Designing a minibinder against a putative pterin-4-alpha-carbinolamine dehydratase

The target is a putative pterin-4-alpha-carbinolamine dehydratase from Catellatospora.

Target sequence: MGAVWKRGRRRDYISDALSQLTGWVHEGDCLKRTLPLDDTEHAMLTEHISVAADTFGVRPHIRRLDGRTQIQLCAGDNGALTSAEIGMAARVEAAYQSLNP

Starting binder sequence: SSELKRLYQELIDRLEEVIKILRRRIEGKGSEKDEELFNAAVFILVKMIKAENSSGSKEEKREVFKQGIELLDSIREALQ

Here is the predicted structure of the unmutated complex.
């Protein structure tokens, strides 16, 4: 029985998934994560992000400043975050956790 | 243990494959059903990733795994 995926409307799935993205800040129409990474970790994370971007069809904006990596996922033309951005954020978090077990 | 971790990762990989397929269908001229399945697949994927990273109980991981299998079966039936 696929109870979870049948639980209500499409927006319920997105809202539930957003609630599980601890460490990410929702500002305006964007999800933001700032990670303390050295150069090697930044490069490794960026590689994982490139692969995941193909899966979800979204391209995060990535900045590096002062030993920090900022990842930003913003809503597209429709003005609202979708499950694509949420899935991307989850994959970024998984990749980060693999760097810092 | 290590067999279960491998099966868990394999399911994650399969979910990502169908997520790609559903995304491409939605970009073309997907149905409302395609969108529902895409959202559900991403939701289950997020739960699976969080359970693995947070040291969730074996019961939590097992329950999410079952949900993933059931959803994958539903998606594959819908895509045939």
């Amino acid at each position: 029985m696929g109870a979870v995926w049948k639980r209500g409307r499409r927006r319920d799935y997105i809202s539930d998934a957003l609630s599980q993205l601890t460490g990410w800040v929702h500002e305006g129409d964007c999800l933001k994560r700032t990670l303390p990474l050295d150069d090697t970790e930044h490069a490794m994370l960026t590689e994982h992000i490139s692969v995941a971007a193909d899966t979800f069809g979204v391209r995060p904006h990535i900045r590096r400043l002062d030993g920090r990596t900022q990842i930003q996922l913003c809503a597209g033309d429709n003005g609202a975050l979708t499950s694509a951005e949420i899935g991307m954020a989850a994959r970024v978090e998984a990749a980060y956790q693999s760097l810092n077990p | 243990s290590s067999e279960l971790k491998r099966l868990y990762q394999e399911l994650i990989d399969r979910l990502e494959e169908v997520i790609k397929i559903l995304r491409r269908r939605i970009e073309g001229k997907g149905s409302e059903k395609d969108e529902e399945l895409f959202n559900a697949a991403v939701f289950i994927l997020v739960k699976m990733i969080k359970a693995e990273n947070s040291s969730g109980s074996k019961e939590e991981k097992r329950e999410v795994f079952k949900q993933g299998i059931e959803l994958l079966d539903s998606i594959r039936e819908a895509l045939q």

All structures and outcomes described here were computed, and none was measured experimentally.

1. The starting binder served as the parent sequence, the design to beat, and received R23Y and E32K. R23, in helix 1, had hydrogen-bonded to the backbone of target D54 and T55 and lain against F56 and G57; E32, in helix 2, had no regular partner. The variant ranked lower and could not be placed reliably on the target. A rigid ring may fit poorly at position 23, though the two substitutions were not separated.

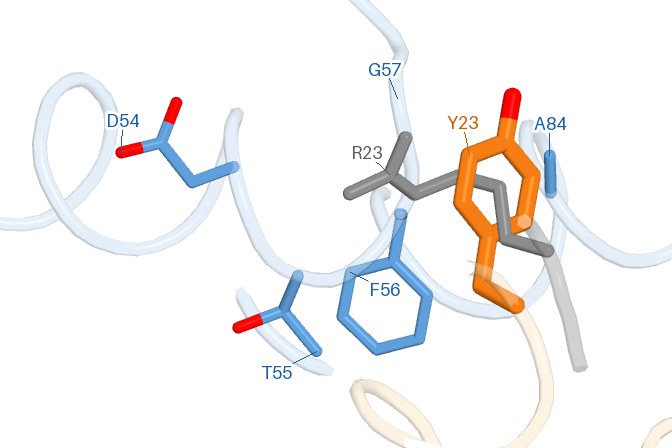
R23Y beside target D54, T55, F56 and G57, with the old side chain in gray, the new one in orange and target residues in blue. In every panel, a dashed line is a polar contact in that particular model; a bond that most other predictions lack is treated as absent in the text.

2. E32K was next paired with Q67V, in helix 3, where glutamine had rested on target V4. The variant scored level with the parent sequence, which was kept. K32 found no partner and V67 only grazed V4, while binder R24 gained a salt bridge to target D54. Lysine thus seemed tolerable at position 32, casting suspicion on R23Y in the previous variant.

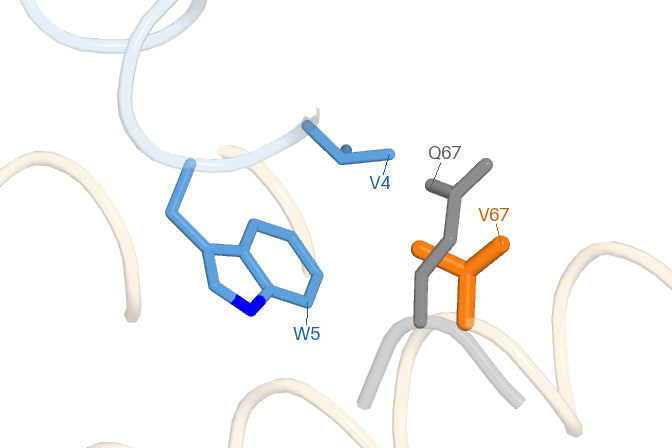
Q67V with target V4 and W5.

3. V42H replaced a helix 2 valine that sat against target S83. It was predicted to bind more weakly. Histidine reached both S83 and F56, but binder E16, R23 and F38 lost packing against target R91, F56 and S83, respectively. The larger ring probably nudged its neighbors out of place.

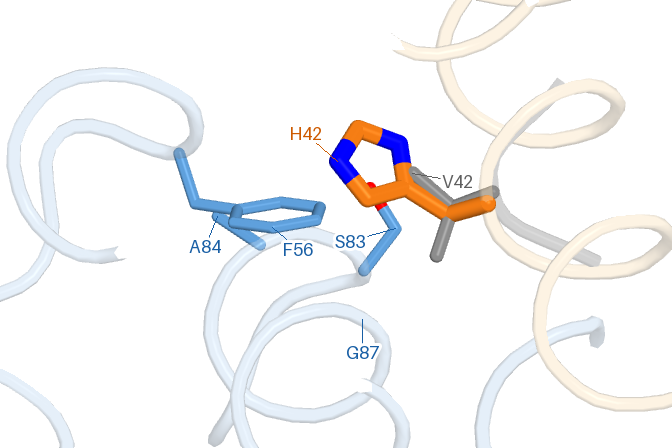
V42H among target F56, S83, A84 and G87.

4. E32S shortened a binder side chain with no lasting hold on the target. The ranking was essentially unchanged. Serine made no stable contact either, suggesting that this position lay outside the working interface.

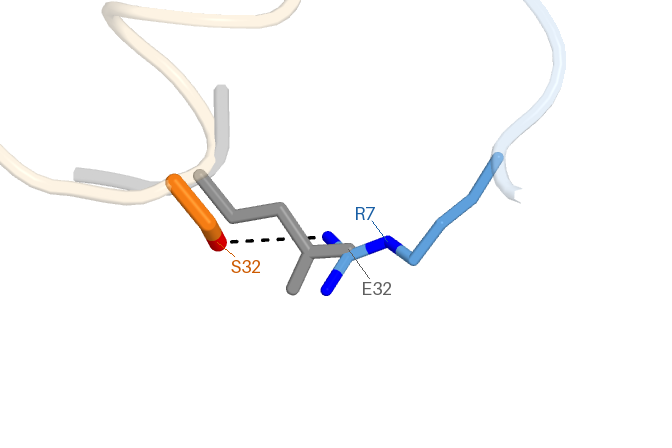
E32S near target R7, with the old binder superimposed on the new pose.

5. L71V altered a helix 3 leucine that leaned on W5, in a target loop. Predicted binding stayed about the same. The shorter valine no longer reached the tryptophan reliably, so that contact apparently contributed little.

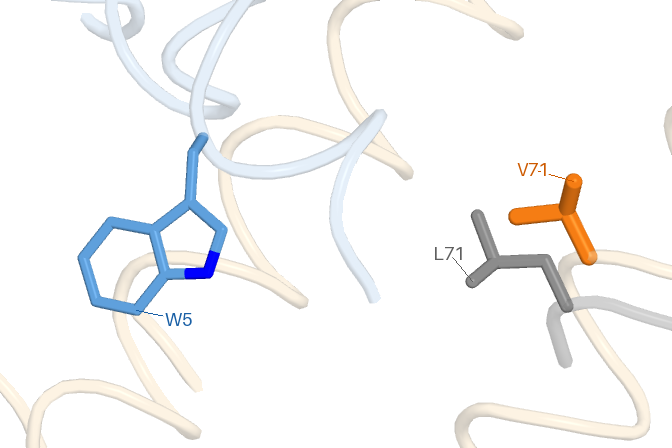
L71V beside target W5.

6. V42R put a long, charged side chain in place of the binder valine touching target S83. The variant ranked far lower, and no dependable binding arrangement emerged. Arginine likely needed more room, and more access to water, than this site offered.

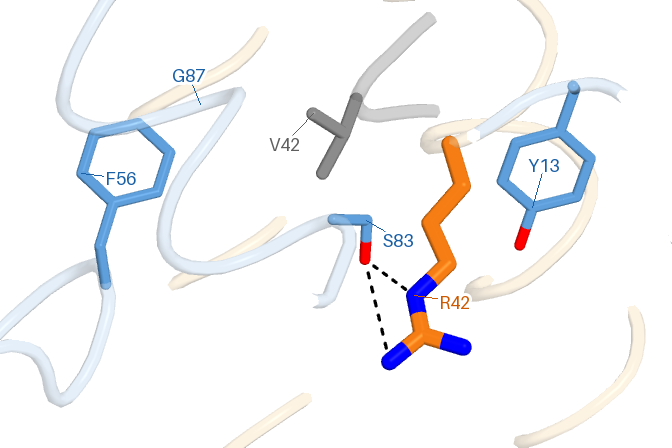
V42R with target Y13, F56, S83 and G87.

7. N39Y and K66D were made together. In helix 2, N39 had packed against target Y13 and hydrogen-bonded to S83, whereas K66 had no consistent contact. The pair scored far below the parent sequence and left the binder's placement uncertain. Trading a compact hydrogen-bonding amide for a bulky ring was a plausible cause, but the charge reversal at position 66 could also have mattered.

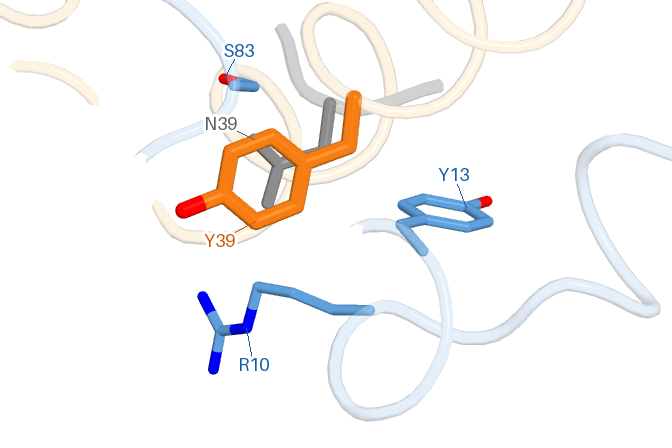
N39Y with target R10, Y13 and S83.

8. V42A trimmed the binder valine beside target S83 to a methyl group. This was expected to hurt binding. Alanine still touched S83, and binder N39 added packing there, but the salt bridge from binder K20 to target D54 disappeared. With both larger and smaller residues faring worse, valine appeared to match the available space.

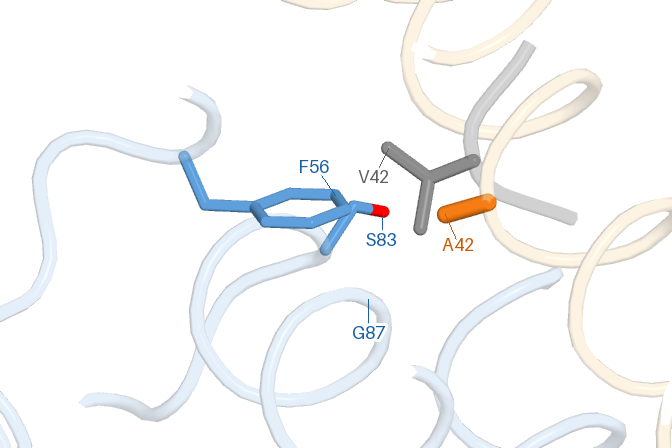
A view of V42A with target F56, S83 and G87.

9. E16A removed a helix 1 glutamate that lay along target R91 and formed a salt bridge with it. The variant was predicted to bind worse. Alanine merely brushed target T55, and although binder L45 picked up contact with R91, binder A40 and F43 lost their packing on target Y13 and D16. Nonpolar contact apparently could not replace the charge pair.

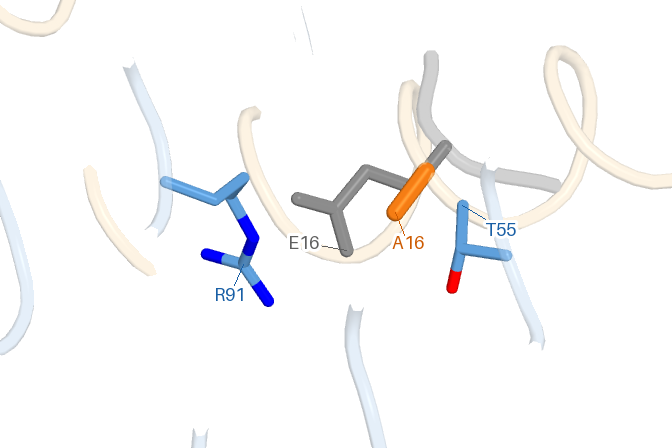
E16A beside target T55 and R91.

10. E70R and S74A both fell in helix 3, where E70 had no regular partner and S74 touched target W5. The variant ranked alongside the parent sequence and was not retained. Neither new residue engaged the target steadily, again suggesting that this helix added little to the interface.

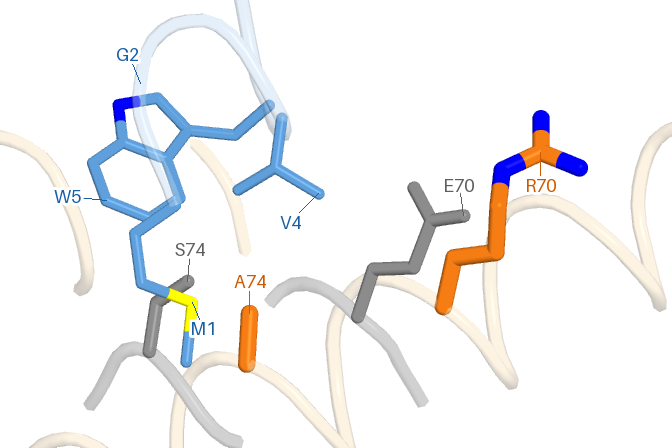
E70R and S74A near target M1, G2, V4 and W5.

11. I49K changed a helix 2 isoleucine that covered A90 and A94 on a target helix. Binding was predicted to be much weaker, and the model found no convincing complex. Alanines offer a nonpolar surface with nothing to balance a charge, which probably made lysine costly to bury.

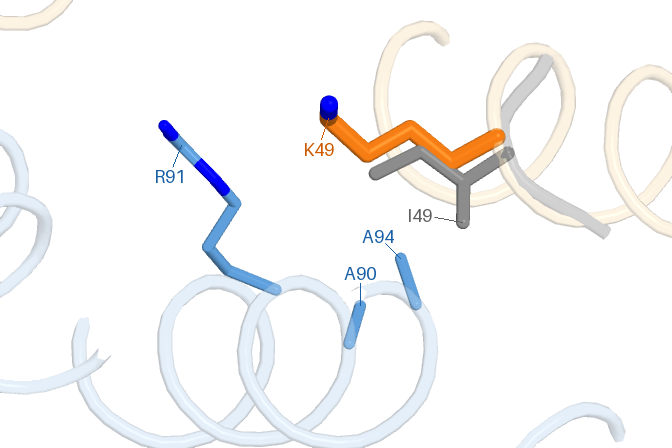
I49K facing target A90, R91 and A94.

12. V42F exchanged the binder valine next to target S83 for an aromatic residue. It scored below the parent sequence, with no trustworthy placement on the target. Since phenylalanine is also hydrophobic, size and shape were the likelier problem.

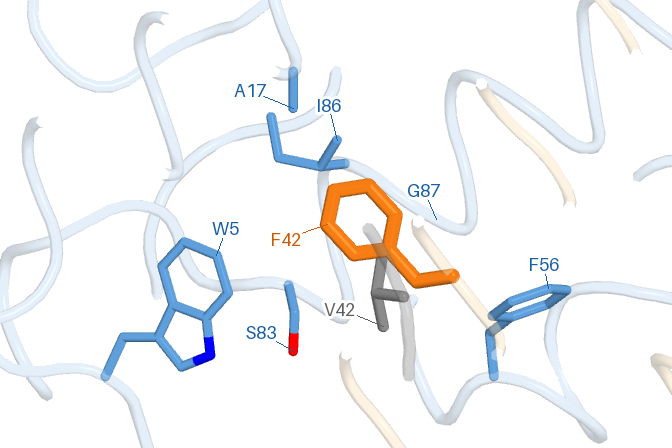
V42F with target residues including F56, S83, I86 and G87.

13. E16I and R24K changed two helix 1 residues: E16 had paired with target R91, and R24 had only skimmed D54. The combination ranked lower. Isoleucine still packed on R91 but could not form a salt bridge, and K24 made no steady contact. Binder V42 gained contact with target I86, while binder K20 lost its bridge to D54 and L45 came away from F56. The result echoed E16A, though R24K may have contributed.

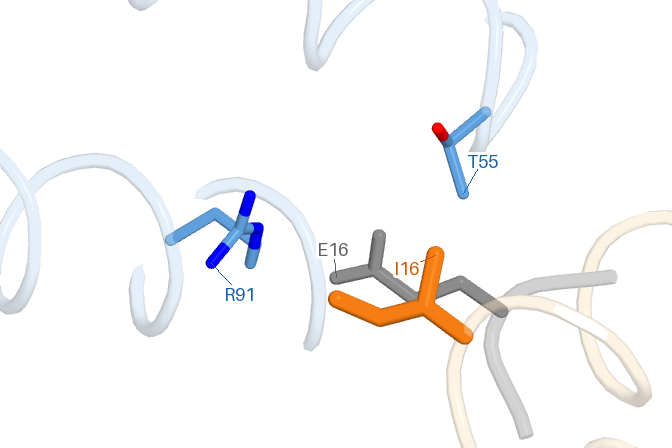
E16I beside target T55 and R91.

14. R23Q replaced the binder arginine that bonded to the backbone of target D54 and T55 and packed on F56 and G57. The variant was predicted to bind more tightly and became the parent sequence. Glutamine kept the packing but not the hydrogen bonds, and contacts from binder N39 to target Y13 and binder F43 to target D16 were also lost. These changes did not explain the gain.

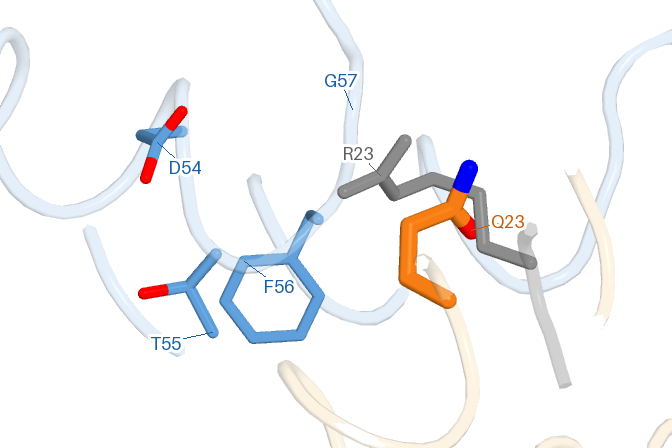
R23Q with target D54, T55, F56 and G57.

15. F43Y added a hydroxyl to a helix 2 ring. In the new parent sequence, F43 had packed on target Y13 and made a backbone hydrogen bond with it. The variant scored far above that parent and was carried forward. Y43 packed on Y13 and D16 and hydrogen-bonded to target R11, while binder N39 settled against target Y13 and I14. Tyrosine likely suited this partly polar patch by keeping the ring and adding a polar tip.

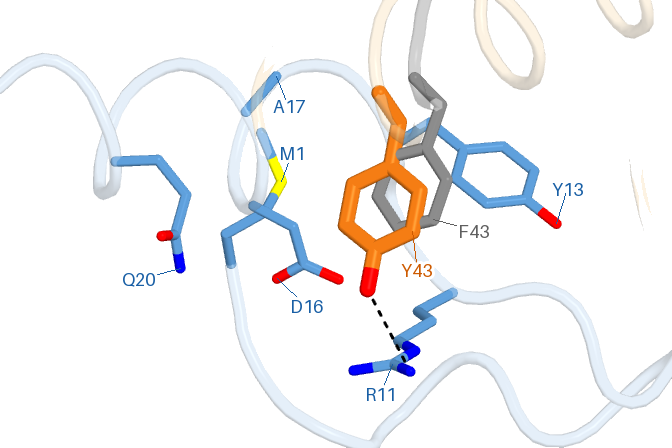
F43Y with target residues including R11, Y13, D16 and A17.

16. Q23R restored the original arginine, and L45Y enlarged a helix 2 leucine; both outgoing residues had touched target F56, and Q23 had also touched G57. The pair ranked higher and became the parent sequence. R23 recovered its backbone hydrogen bonds to target D54 and T55. Y45 spanned target F56, A90 and R91, while binder E16 lost its packing on R91. The ring may have filled the space between the target's helices more fully, but the gain could not be assigned to either substitution alone.

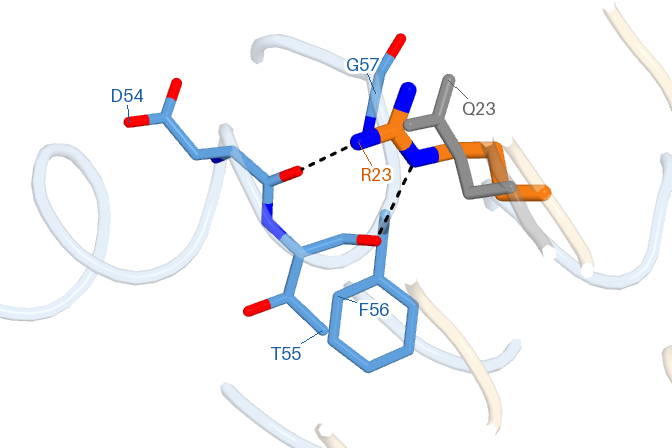
Q23R with target D54, T55, F56 and G57.

17. E36D shortened a helix 2 glutamate that only lightly touched target Y13. The variant scored about the same, so the parent sequence stayed. Aspartate packed against target R10 and formed a salt bridge with it. Exposed charge pairs compete with water, which may explain why this one brought no clear benefit.

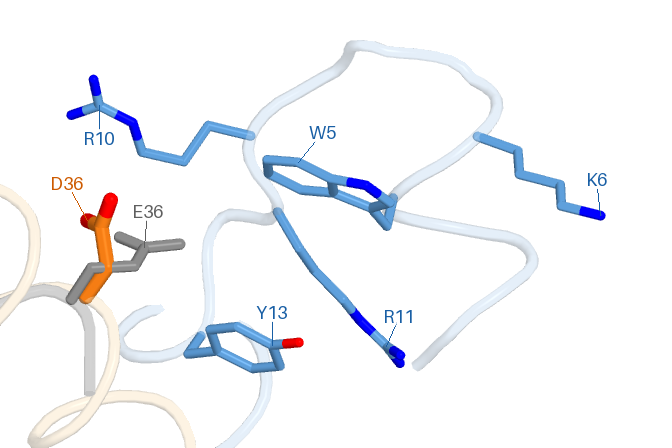
E36D with target residues including R10, R11 and Y13.

The best design overall was variant 16, which differed from the start only by F43Y and L45Y. It ranked far higher than the starting binder, and its interface was predicted with confidence.

Final binder sequence: SSELKRLYQELIDRLEEVIKILRRRIEGKGSEKDEELFNAAVYIYVKMIKAENSSGSKEEKREVFKQGIELLDSIREALQ

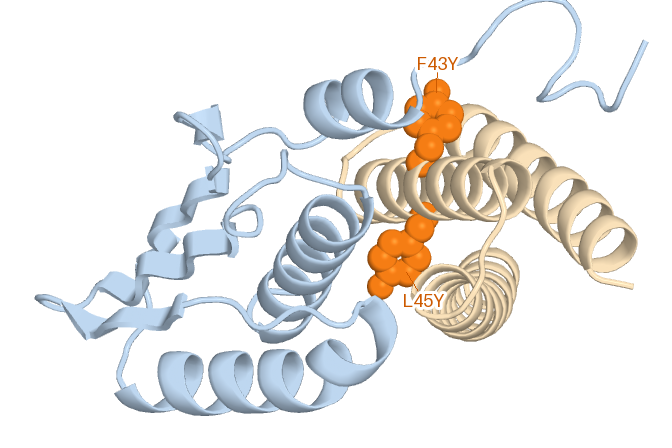
The final complex, with the target in pale blue, the binder in pale orange and the side chains that differ from the start as orange spheres.

The predictions favored an interface carried by binder helix 2. Tyrosine at position 43, against target Y13, D16 and A17, gave the clearest gain, although its hydrogen bond to R11 did not appear in the final model. The best design also had tyrosine at position 45, across target F56, A90 and R91, and asparagine at position 39, hydrogen-bonded to target S83. Position 42 favored a small, branched valine against target S83 and I86, and position 49 a nonpolar isoleucine over target A90 and A94.

On helix 1, the predictions favored glutamate at position 16, paired with target R91. Position 23 accommodated a flexible polar residue, arginine or glutamine, beside target F56 and G57. Position 32 and the helix 3 positions near target V4 and W5 changed with little effect. The substitutions to avoid were positive charge at positions 42 and 49, either enlarging or trimming V42, and removing the acid at position 16. Tyrosine at positions 23 and 39 was also suspect, though each was tested only alongside another substitution.